Point mutations in an antibody Fv against a CENP-V/GFA domain-containing protein

Target, a CENP-V/GFA domain-containing protein: MNMIKGSCLCGGIHYSSHLSALSTAVCHCSDCQKQTGSAFSVNLLVHAQGFMVEGSSLGCYSKAGGSGLPVKRYFCTRCGSALYSEISAMPGLLAVKAGTLVQPANPTPDMHLWCASARPWVVIDRALPCFEQAPTE

Starting Fv, with heavy (H:) and light (L:) chains each numbered sequentially: VH: QVQLVQSGAEVKKPGASVKVSCKGSGYNFKYMLIHWVRQAPGQRLEWIGEIDDVDDDTKYNQKFKGRVTLTVDISASTAYMELSSLRSEDTAVYYCARVSVLLGRIINIWGQGTLVTVSS VL: DVVMTQSPLSLPVTPGEPASISCRSSQSFDKEQDRNYLNWYLQKPGQSPQLLIYGTLFRFSGVPDRFSGSGSGTDFTLKISRVEAEDVGVYYCMQTQPPPITFGQGTKVEIK

Modelled complex:
């Protein structure tokens, strides 16, 4: 049984995993703003192990993130949907873009990341953990 | 660096109470679930309970319910565990621990431990 | 309460050799979701516990790749492919659901 399922806008890319998600993070960094065309990205953090991607239109863009380590951002080359990111600073994890999810349908945020870059008009729930940059563990 | 620093060792008589403190540093203490765990000499680790410092919600191991009270002082970045009506079998090292939010609330950072000795 | 039973309780090892520690639960953790509830800790002499493996399978950040976890249902295993001197201490499995959180008895790994 798949615990995680999703697809891009055109349906040409599908992903799935049989493992449950770990958490949901809202990222306010400027790279997420550019990639998504939004004020932030909403990310379901999942294990890379067991994550399956199917479809021929998968593209990838790699850029060093705020940590200096690579972030690989995967998207559909046909429709442009941002699908997931592989963050070298978080080995073994993927950040799935919540807007592409079929299952789980309604993840709610557990934390906010890169709040130093948040747009000033965005209202952040102060009851959640808010990290100025990457999370401190 | 993220740390939990606990209060020092205590020697108590049976029937007394003990209050162990656990001070967090290097992170925003306000958003953290704190667990308490003990280890009697030669025994396995034993979970005492947890407290969520956002709404002071507590959960206790039934073994300790009625004798244990967990509290948090957010302004001091400090959690407390108070255990009353002490018995000799309460002699143990007491640990506080916090969770990783990224990893789905997995206990990942432990205090150094506080030895509580109960003897007459 | 879920009872966690470790085997062996004492494990003398020669450096460079593999080691394997078993953990059995008194309840079956339901299928693949329940894998997220089993973790492994190492308590080195004189130290507090440290996380090694979470969710049955996953190494915590900074844990050497000689450590691996496996299992499902009631049977779980921690393996060390090549034991090093720094690996001595007591290893505990821990389950987090259902409450209360419970630990195995511990497995003392020591150099022989």
């Amino acid at each position: 049984m798949n615990m995680i399922k999703g697809s891009c806008l055109c349906g040409g890319i599908h992903y799935s995993s049989h493992l449950s998600a770990l958490s949901t993070a809202v990222c306010h960094c400027s790279d997420c703003q550019k990639q998504t065309g939004s004020a932030f990205s909403v990310n379901l953090l999942v294990h890379a192990q067991g994550f399956m991607v199917e479809g021929s239109s998968l593209g990838c863009y790699s850029k060093a993130g705020g940590s200096g380590l690579p972030v690989k951002r995967y998207f559909c080359t046909r429709c442009g949907s941002a699908l997931y990111s592989e963050i070298s600073a978080m080995p073994g994890l993927l950040a799935v873009k919540a807007g592409t999810l079929v299952q789980p349908a309604n993840p709610t945020p557990d934390m906010h990341l890169w709040c130093a870059s948040a747009r000033p008009w965005v209202v952040i729930d102060r009851a959640l953990p808010c990290f100025e940059q990457a999370p401190t563990e | 660096q993220v740390q939990l620093v606990q209060s020092g060792a205590e020697v108590k008589k049976p029937g007394a109470s003990v209050k162990v403190s656990c001070k967090g540093s290097g992170y925003n203490f306000k958003y953290m679930l704190i667990h308490w765990v003990r280890q009697a000499p030669g025994q396995r680790l034993e979970w005492i309970g947890e407290i969520d410092d956002v709404d002071d919600d507590t959960k206790y191991n039934q073994k300790f319910k009625g004798r244990v009270t967990l509290t948090v002082d957010i302004s001091a970045s400090t959690a407390y565990m108070e255990l009353s009506s002490l018995r000799s079998e309460d002699t143990a090292v007491y640990y506080c621990a916090r969770v990783s939010v990224l990893l789905g609330r997995i206990i990942n950072i432990w205090g150094q431990g506080t030895l509580v000795t109960v003897s007459s | 309460d879920v009872v966690m039973t470790q085997s062996p309780l004492s494990l003398p090892v020669t450096p460079g050799e593999p080691a394997s520690i078993s953990c059995r639960s008194s309840q079956s953790f339901d299928k693949e979701q329940d894998r997220n509830y089993l973790n492994w800790y190492l308590q080195k002499p004189g130290q507090s516990p440290q996380l090694l493996i979470y969710g049955t399978l996953f190494r915590f950040s900074g844990v050497p790749d000689r450590f691996s976890g496996s299992g499902s249902g009631t049977d779980f295993t921690l393996k060390i492919s090549r034991v090093e001197a720094e690996d001595v201490g007591v290893y505990y499995c821990m389950q987090t659901q259902p409450p209360p959180i419970t630990f195995g008895q511990g497995t003392k790994v020591e150099i022989k």

All structures and binding outcomes below were predicted by computer, and none was measured.

Step 1. Mutation of H:Leu102 to Lys in CDR-H3 was predicted to impair binding. The leucine had packed against target Leu45, Met90, Met111, Pro135 and Glu137 and made a backbone hydrogen bond to target Ser23, whereas the lysine variant could not be placed reliably. This largely nonpolar patch probably offered little compensation for burying a charge. The starting design remained the parent, the best design so far.

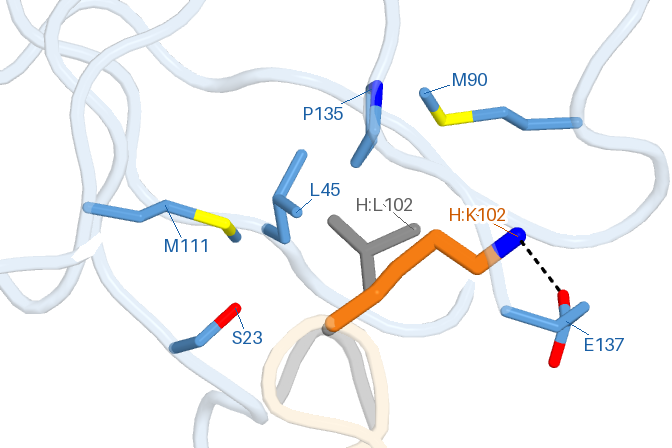
H:Leu102 (gray) to Lys (orange), with target Ser23, Leu45, Met90, Met111, Pro135 and Glu137 in blue. Throughout, dashed lines are the polar contacts of just the one model drawn; the text follows the consensus of the predictions, so the two can differ.

Step 2. Changing L:Phe58 to Asn in CDR-L2 was predicted to be deleterious, and phenylalanine was retained. Its ring had rested on target His47 and Gln49, and without it the binding geometry became uncertain. A small amide presumably could not replace that broad aromatic surface.

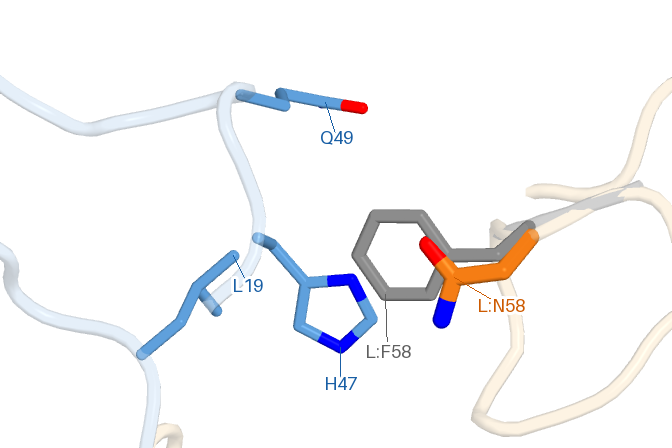
L:Phe58 to Asn, overlaid on the parent's pose, with target Leu19, His47 and Gln49.

Step 3. In CDR-H2, H:Asp55 to Lys was predicted to improve binding and was carried forward. The aspartate had made no persistent contact, and the lysine only grazed target Ala127. Elsewhere, H:Tyr31 exchanged target Leu128 for Phe131, and L:Phe58 exchanged target Gln49 for Leu19. Reversing a charge in this aspartate-rich loop may have eased internal repulsion, since the direct contact explained little.

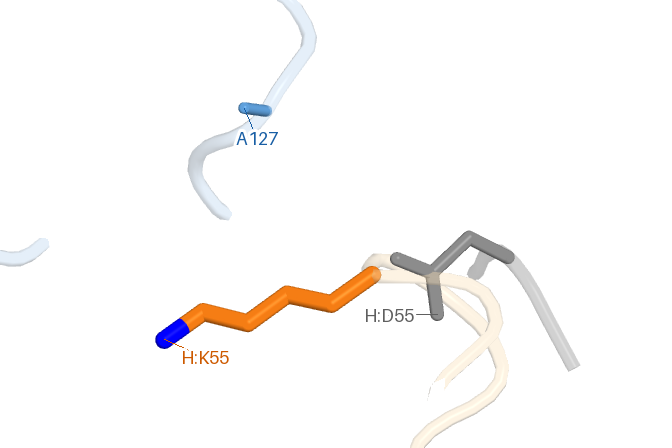
H:Asp55 to Lys beside target Ala127, with the parent overlaid on the variant's pose.

Step 4. The framework mutation L:Tyr54 to Asn was predicted to impair binding severely and was discarded. The tyrosine had lain against target His47, while the variant had no well-defined bound arrangement. As in step 2, the result suggested that this histidine was better served by aromatic packing than by a short polar group.

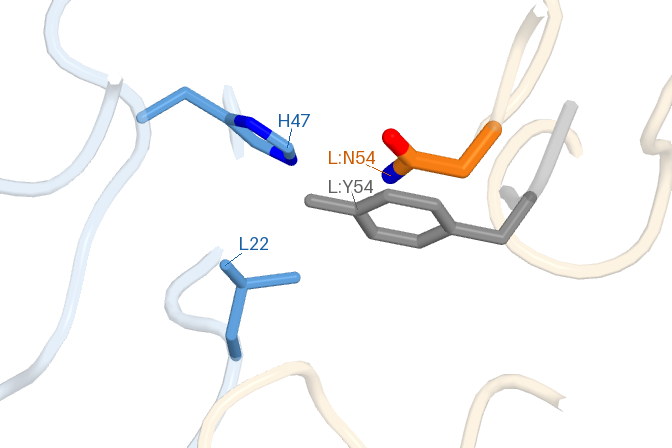
L:Tyr54 to Asn, with target Leu22 and His47.

Step 5. L:Asp30 to Ser, in CDR-L1, was predicted to be neutral and was not adopted. Neither residue engaged the target consistently, which may explain why the charge was dispensable. Nearby, L:Glu32 gained contact with target Met1 without evident benefit.

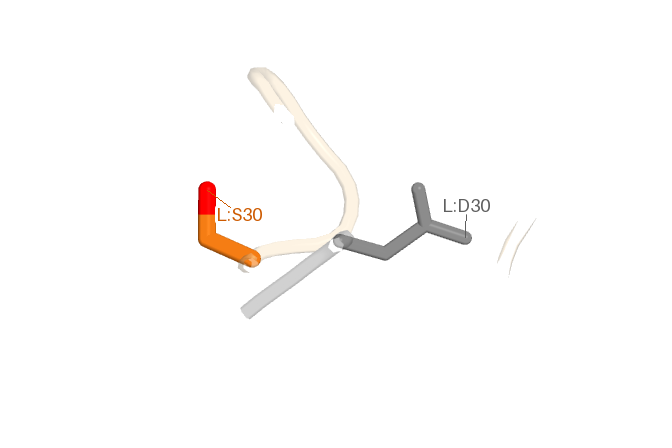
L:Asp30 to Ser, with the parent overlaid on the variant's pose and no target residue near enough to show.

Step 6. Weaker binding was predicted for H:Arg98 to Leu in CDR-H3, so arginine stayed. It had formed a salt bridge with target Glu137 and a hydrogen bond to the backbone of target Thr136. The leucine side chain could supply neither and made no lasting contact, which probably loosened the hold on the target's acidic C-terminus.

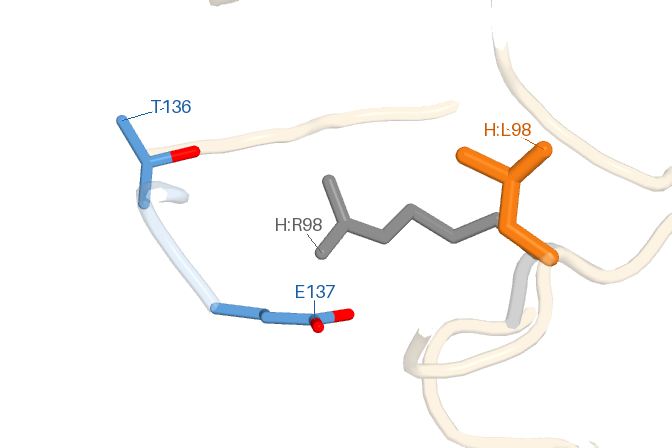
H:Arg98 to Leu, with target Thr136 and Glu137.

Step 7. Mutation of H:Val54 to Asp in CDR-H2 was predicted to be deleterious and was dropped. Valine had packed against target Leu128, whereas aspartate merely brushed target Ala127. H:Tyr31 lost target Cys130 and Phe131, although new hydrogen bonds joined it to the backbone of target Arg126 and joined the H:Val101 backbone to target Glu137. A carboxylate was probably a poor partner for the nonpolar side chains facing H:54.

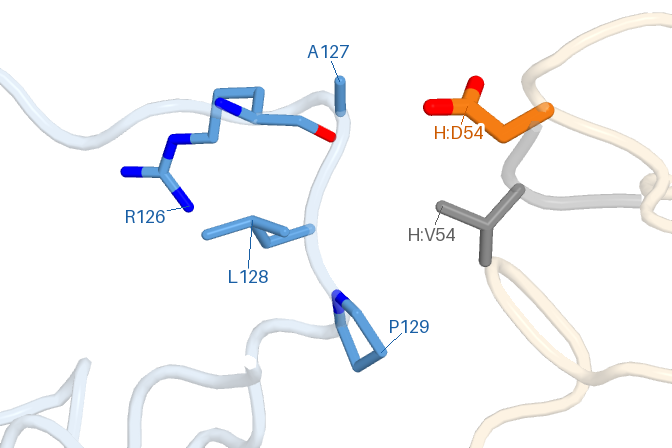
H:Val54 to Asp, with target Arg126, Ala127, Leu128 and Pro129.

Step 8. H:Lys55 to Met, in CDR-H2, was predicted to impair binding, leaving the parent unchanged. Both side chains made only glancing contact with target Ala127, but H:Tyr31 again lost target Cys130 and Phe131. Because methionine resembles lysine in size, the comparison suggested that the positive charge mattered.

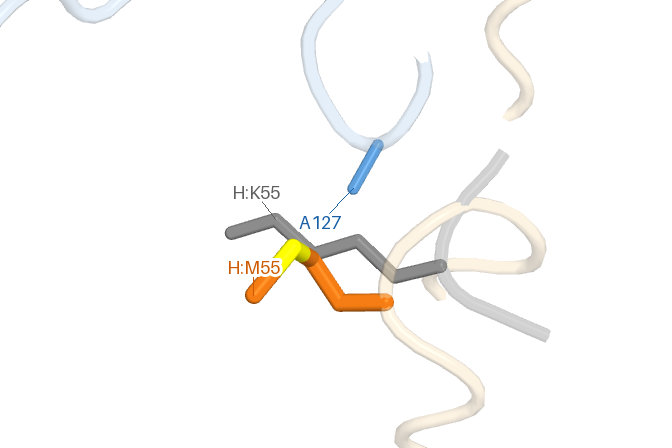
H:Lys55 to Met beside target Ala127.

Step 9. In CDR-H1, H:Tyr27 to Arg was predicted to leave binding essentially unchanged and was not kept. The tyrosine had packed against target Thr136 and made a backbone hydrogen bond to it, while arginine found no stable partner. H:Tyr31 also traded target Phe131 for Leu128. The interactions of H:Tyr27 therefore appeared expendable.

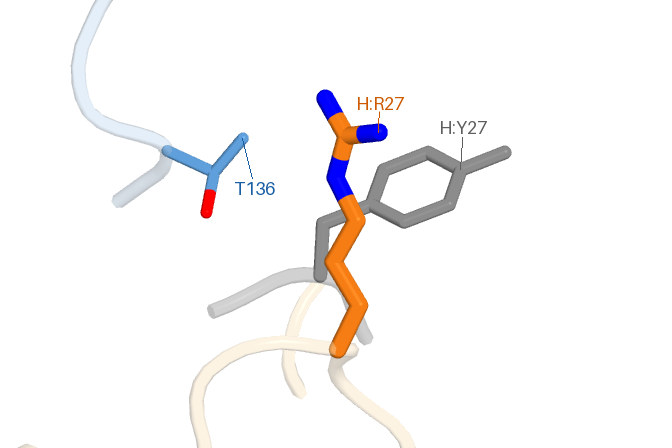
H:Tyr27 to Arg near target Thr136, with the parent overlaid on the variant's pose.

Step 10. Changing H:Lys55 to Trp in CDR-H2 was predicted to be strongly deleterious, and lysine was retained. The lysine had only skimmed target Ala127, yet the variant had no dependable placement on the target. So slight a contact could hardly explain this; the lost charge and added bulk may both have contributed.

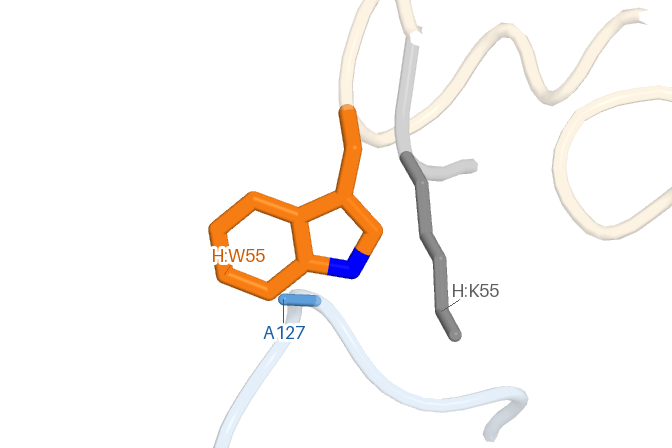
H:Lys55 to Trp beside target Ala127.

Step 11. L:Phe58 to Tyr, in CDR-L2, was predicted to impair binding greatly and was rejected. Phenylalanine had contacted target Leu19 and His47, whereas tyrosine contacted target His47 and Gln49, and H:Tyr31 lost target Phe131. The added hydroxyl may have drawn the ring away from the leucine. With step 2, this pointed to a preference for a nonpolar ring, although the contacts did not account for the size of the effect.

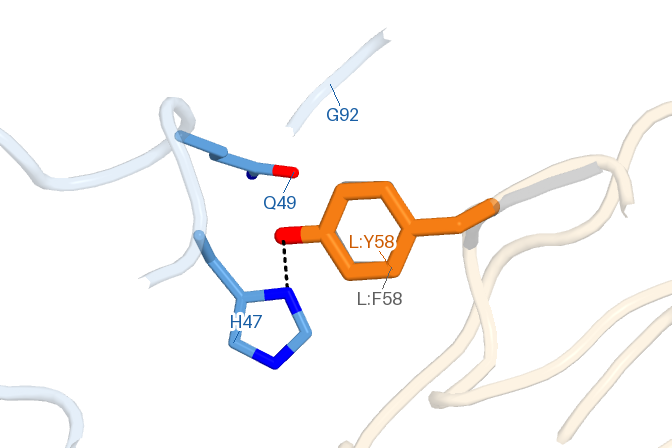
L:Phe58 to Tyr near target His47, Gln49 and Gly92, with the parent overlaid on the variant's pose.

Step 12. Mutation of H:Val54 to Pro in CDR-H2 was predicted to be beneficial and joined H:Lys55 in the parent. Packing at this position moved from target Leu128 to Ala127. H:Val101 and H:Leu102 gained backbone hydrogen bonds to target Glu137, while H:Tyr31 lost target Cys130. Unlike aspartate, proline kept the position nonpolar, and its ring may have held the loop in a favorable shape.

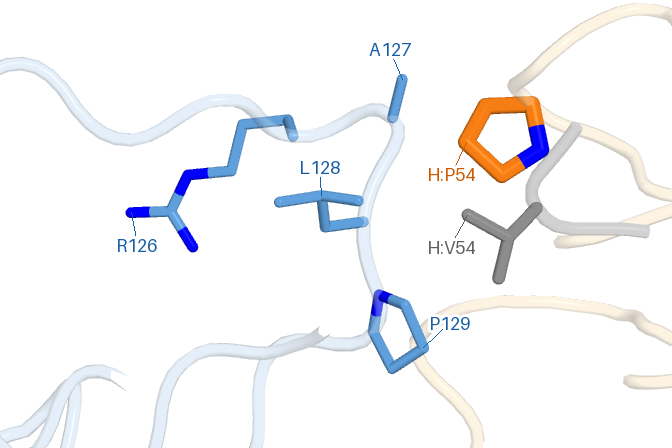
H:Val54 to Pro, with target Arg126, Ala127, Leu128 and Pro129.

Step 13. In CDR-H1, H:Tyr31 to Phe was predicted to impair binding and was set aside. Phenylalanine preserved the packing against target Pro129 and added target Leu128, while L:Glu32 lost target Met3. The hydroxyl thus seemed useful, but it had no identified hydrogen bond to the target in the parent, so its role remained unexplained.

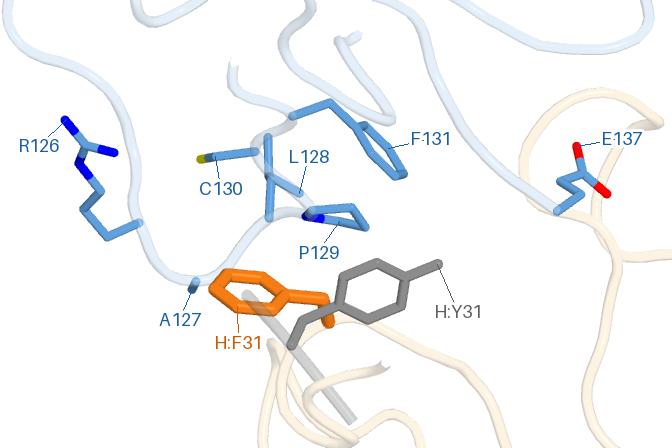
H:Tyr31 to Phe, with target Arg126 through Phe131 and Glu137.

Step 14. A neutral effect was predicted for L:Leu57 to Met in CDR-L2, and the parent was retained. Leucine had made no regular contact, whereas the longer, flexible methionine reached target Leu19. Extra hydrophobic contact with a residue already engaged by L:Phe58 apparently added little.

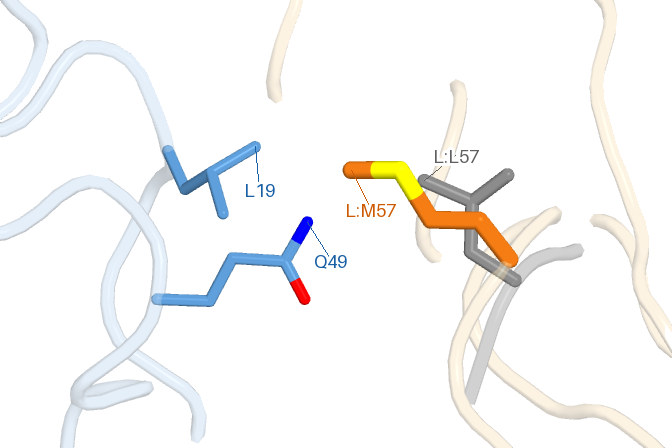
L:Leu57 to Met, with target Leu19 and Gln49.

Step 15. H:Val99 to Pro, in CDR-H3, was predicted to be highly deleterious and was discarded. Valine had lightly touched target Glu137, proline had no sustained contact, and L:Glu32 shifted from target Met3 to His18. These changes seemed too small to explain the outcome. Proline lacks a backbone NH and restricts backbone geometry, so it may have distorted the loop carrying H:Ser100, H:Val101 and H:Leu102.

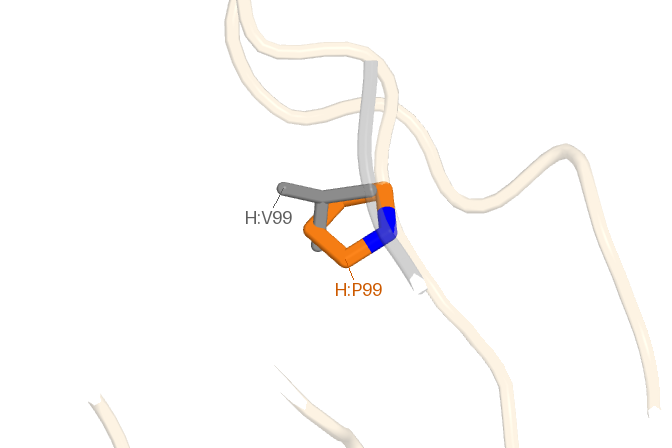
H:Val99 to Pro, with no target residue near enough to show.

Step 16. Changing H:Phe29 to Thr in CDR-H1 was predicted to improve binding, and the variant became the parent. Neither residue contacted the target consistently. However, H:Asn28 gained packing against target Phe131 and a backbone hydrogen bond to target Thr136, and H:Val2 came to rest on target Glu137. The smaller side chain probably acted indirectly, letting its neighbors settle against the target's C-terminal segment.

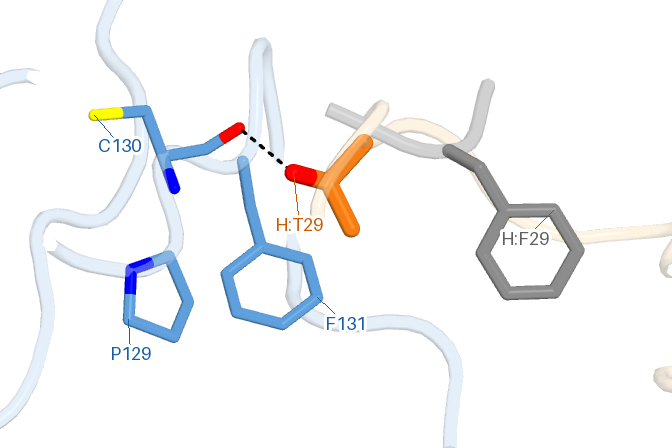
H:Phe29 to Thr, with target Pro129, Cys130 and Phe131.

Step 17. In CDR-L1, L:Gln33 to Asp was predicted to be neutral and was not carried forward. Glutamine had no persistent contact in the parent, and aspartate only just reached target Ser20. The position was probably too peripheral for the added charge to matter.

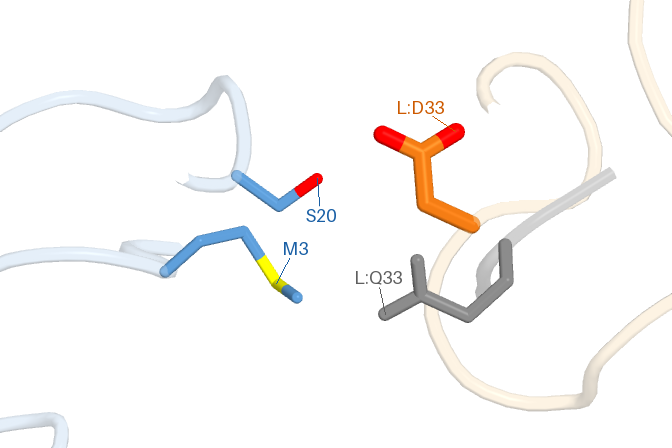
L:Gln33 to Asp, with target Met3 and Ser20.

The highest-ranked design was that of step 16, which combined H:Phe29 to Thr, H:Val54 to Pro and H:Asp55 to Lys. It was predicted to bind far better than the starting Fv, and its interface was modelled with confidence.

Final Fv: VH: QVQLVQSGAEVKKPGASVKVSCKGSGYNTKYMLIHWVRQAPGQRLEWIGEIDDPKDDTKYNQKFKGRVTLTVDISASTAYMELSSLRSEDTAVYYCARVSVLLGRIINIWGQGTLVTVSS VL: DVVMTQSPLSLPVTPGEPASISCRSSQSFDKEQDRNYLNWYLQKPGQSPQLLIYGTLFRFSGVPDRFSGSGSGTDFTLKISRVEAEDVGVYYCMQTQPPPITFGQGTKVEIK

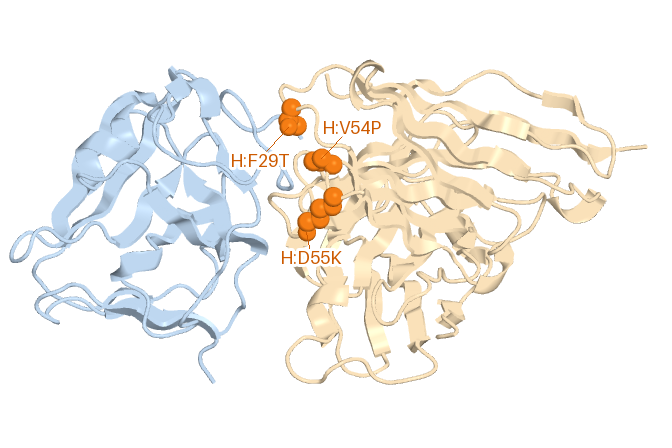
The final complex, with the target in pale blue, the Fv in pale orange and the side chains that differ from the start as orange spheres.

Overall, the predictions favored a hydrophobic CDR-H3 tip, with H:Leu102 against target Leu45, Met111 and Pro135 and H:Val101 against target Met111 and Pro129. Target Glu137 was held by hydrogen bonds from H:Ser100 and the adjoining backbone. Arginine was preferred to leucine at H:98, although its salt bridge was not among the final contacts. Around target His47, the predictions favored the aromatic rings of L:Tyr54 and L:Phe58, the latter without a hydroxyl, whereas tyrosine was preferred to phenylalanine at H:31, beside target Pro129. They also favored proline at H:54 and positively charged lysine at H:55, both against target Ala127, and the smaller threonine at H:29.

The changes to avoid, by these predictions, were lysine at H:102, asparagine in place of either light-chain ring, aspartate at H:54 or H:55, large uncharged residues at H:55 and proline at H:99. The mutations tried at H:27, L:30, L:33 and L:57 made little predicted difference.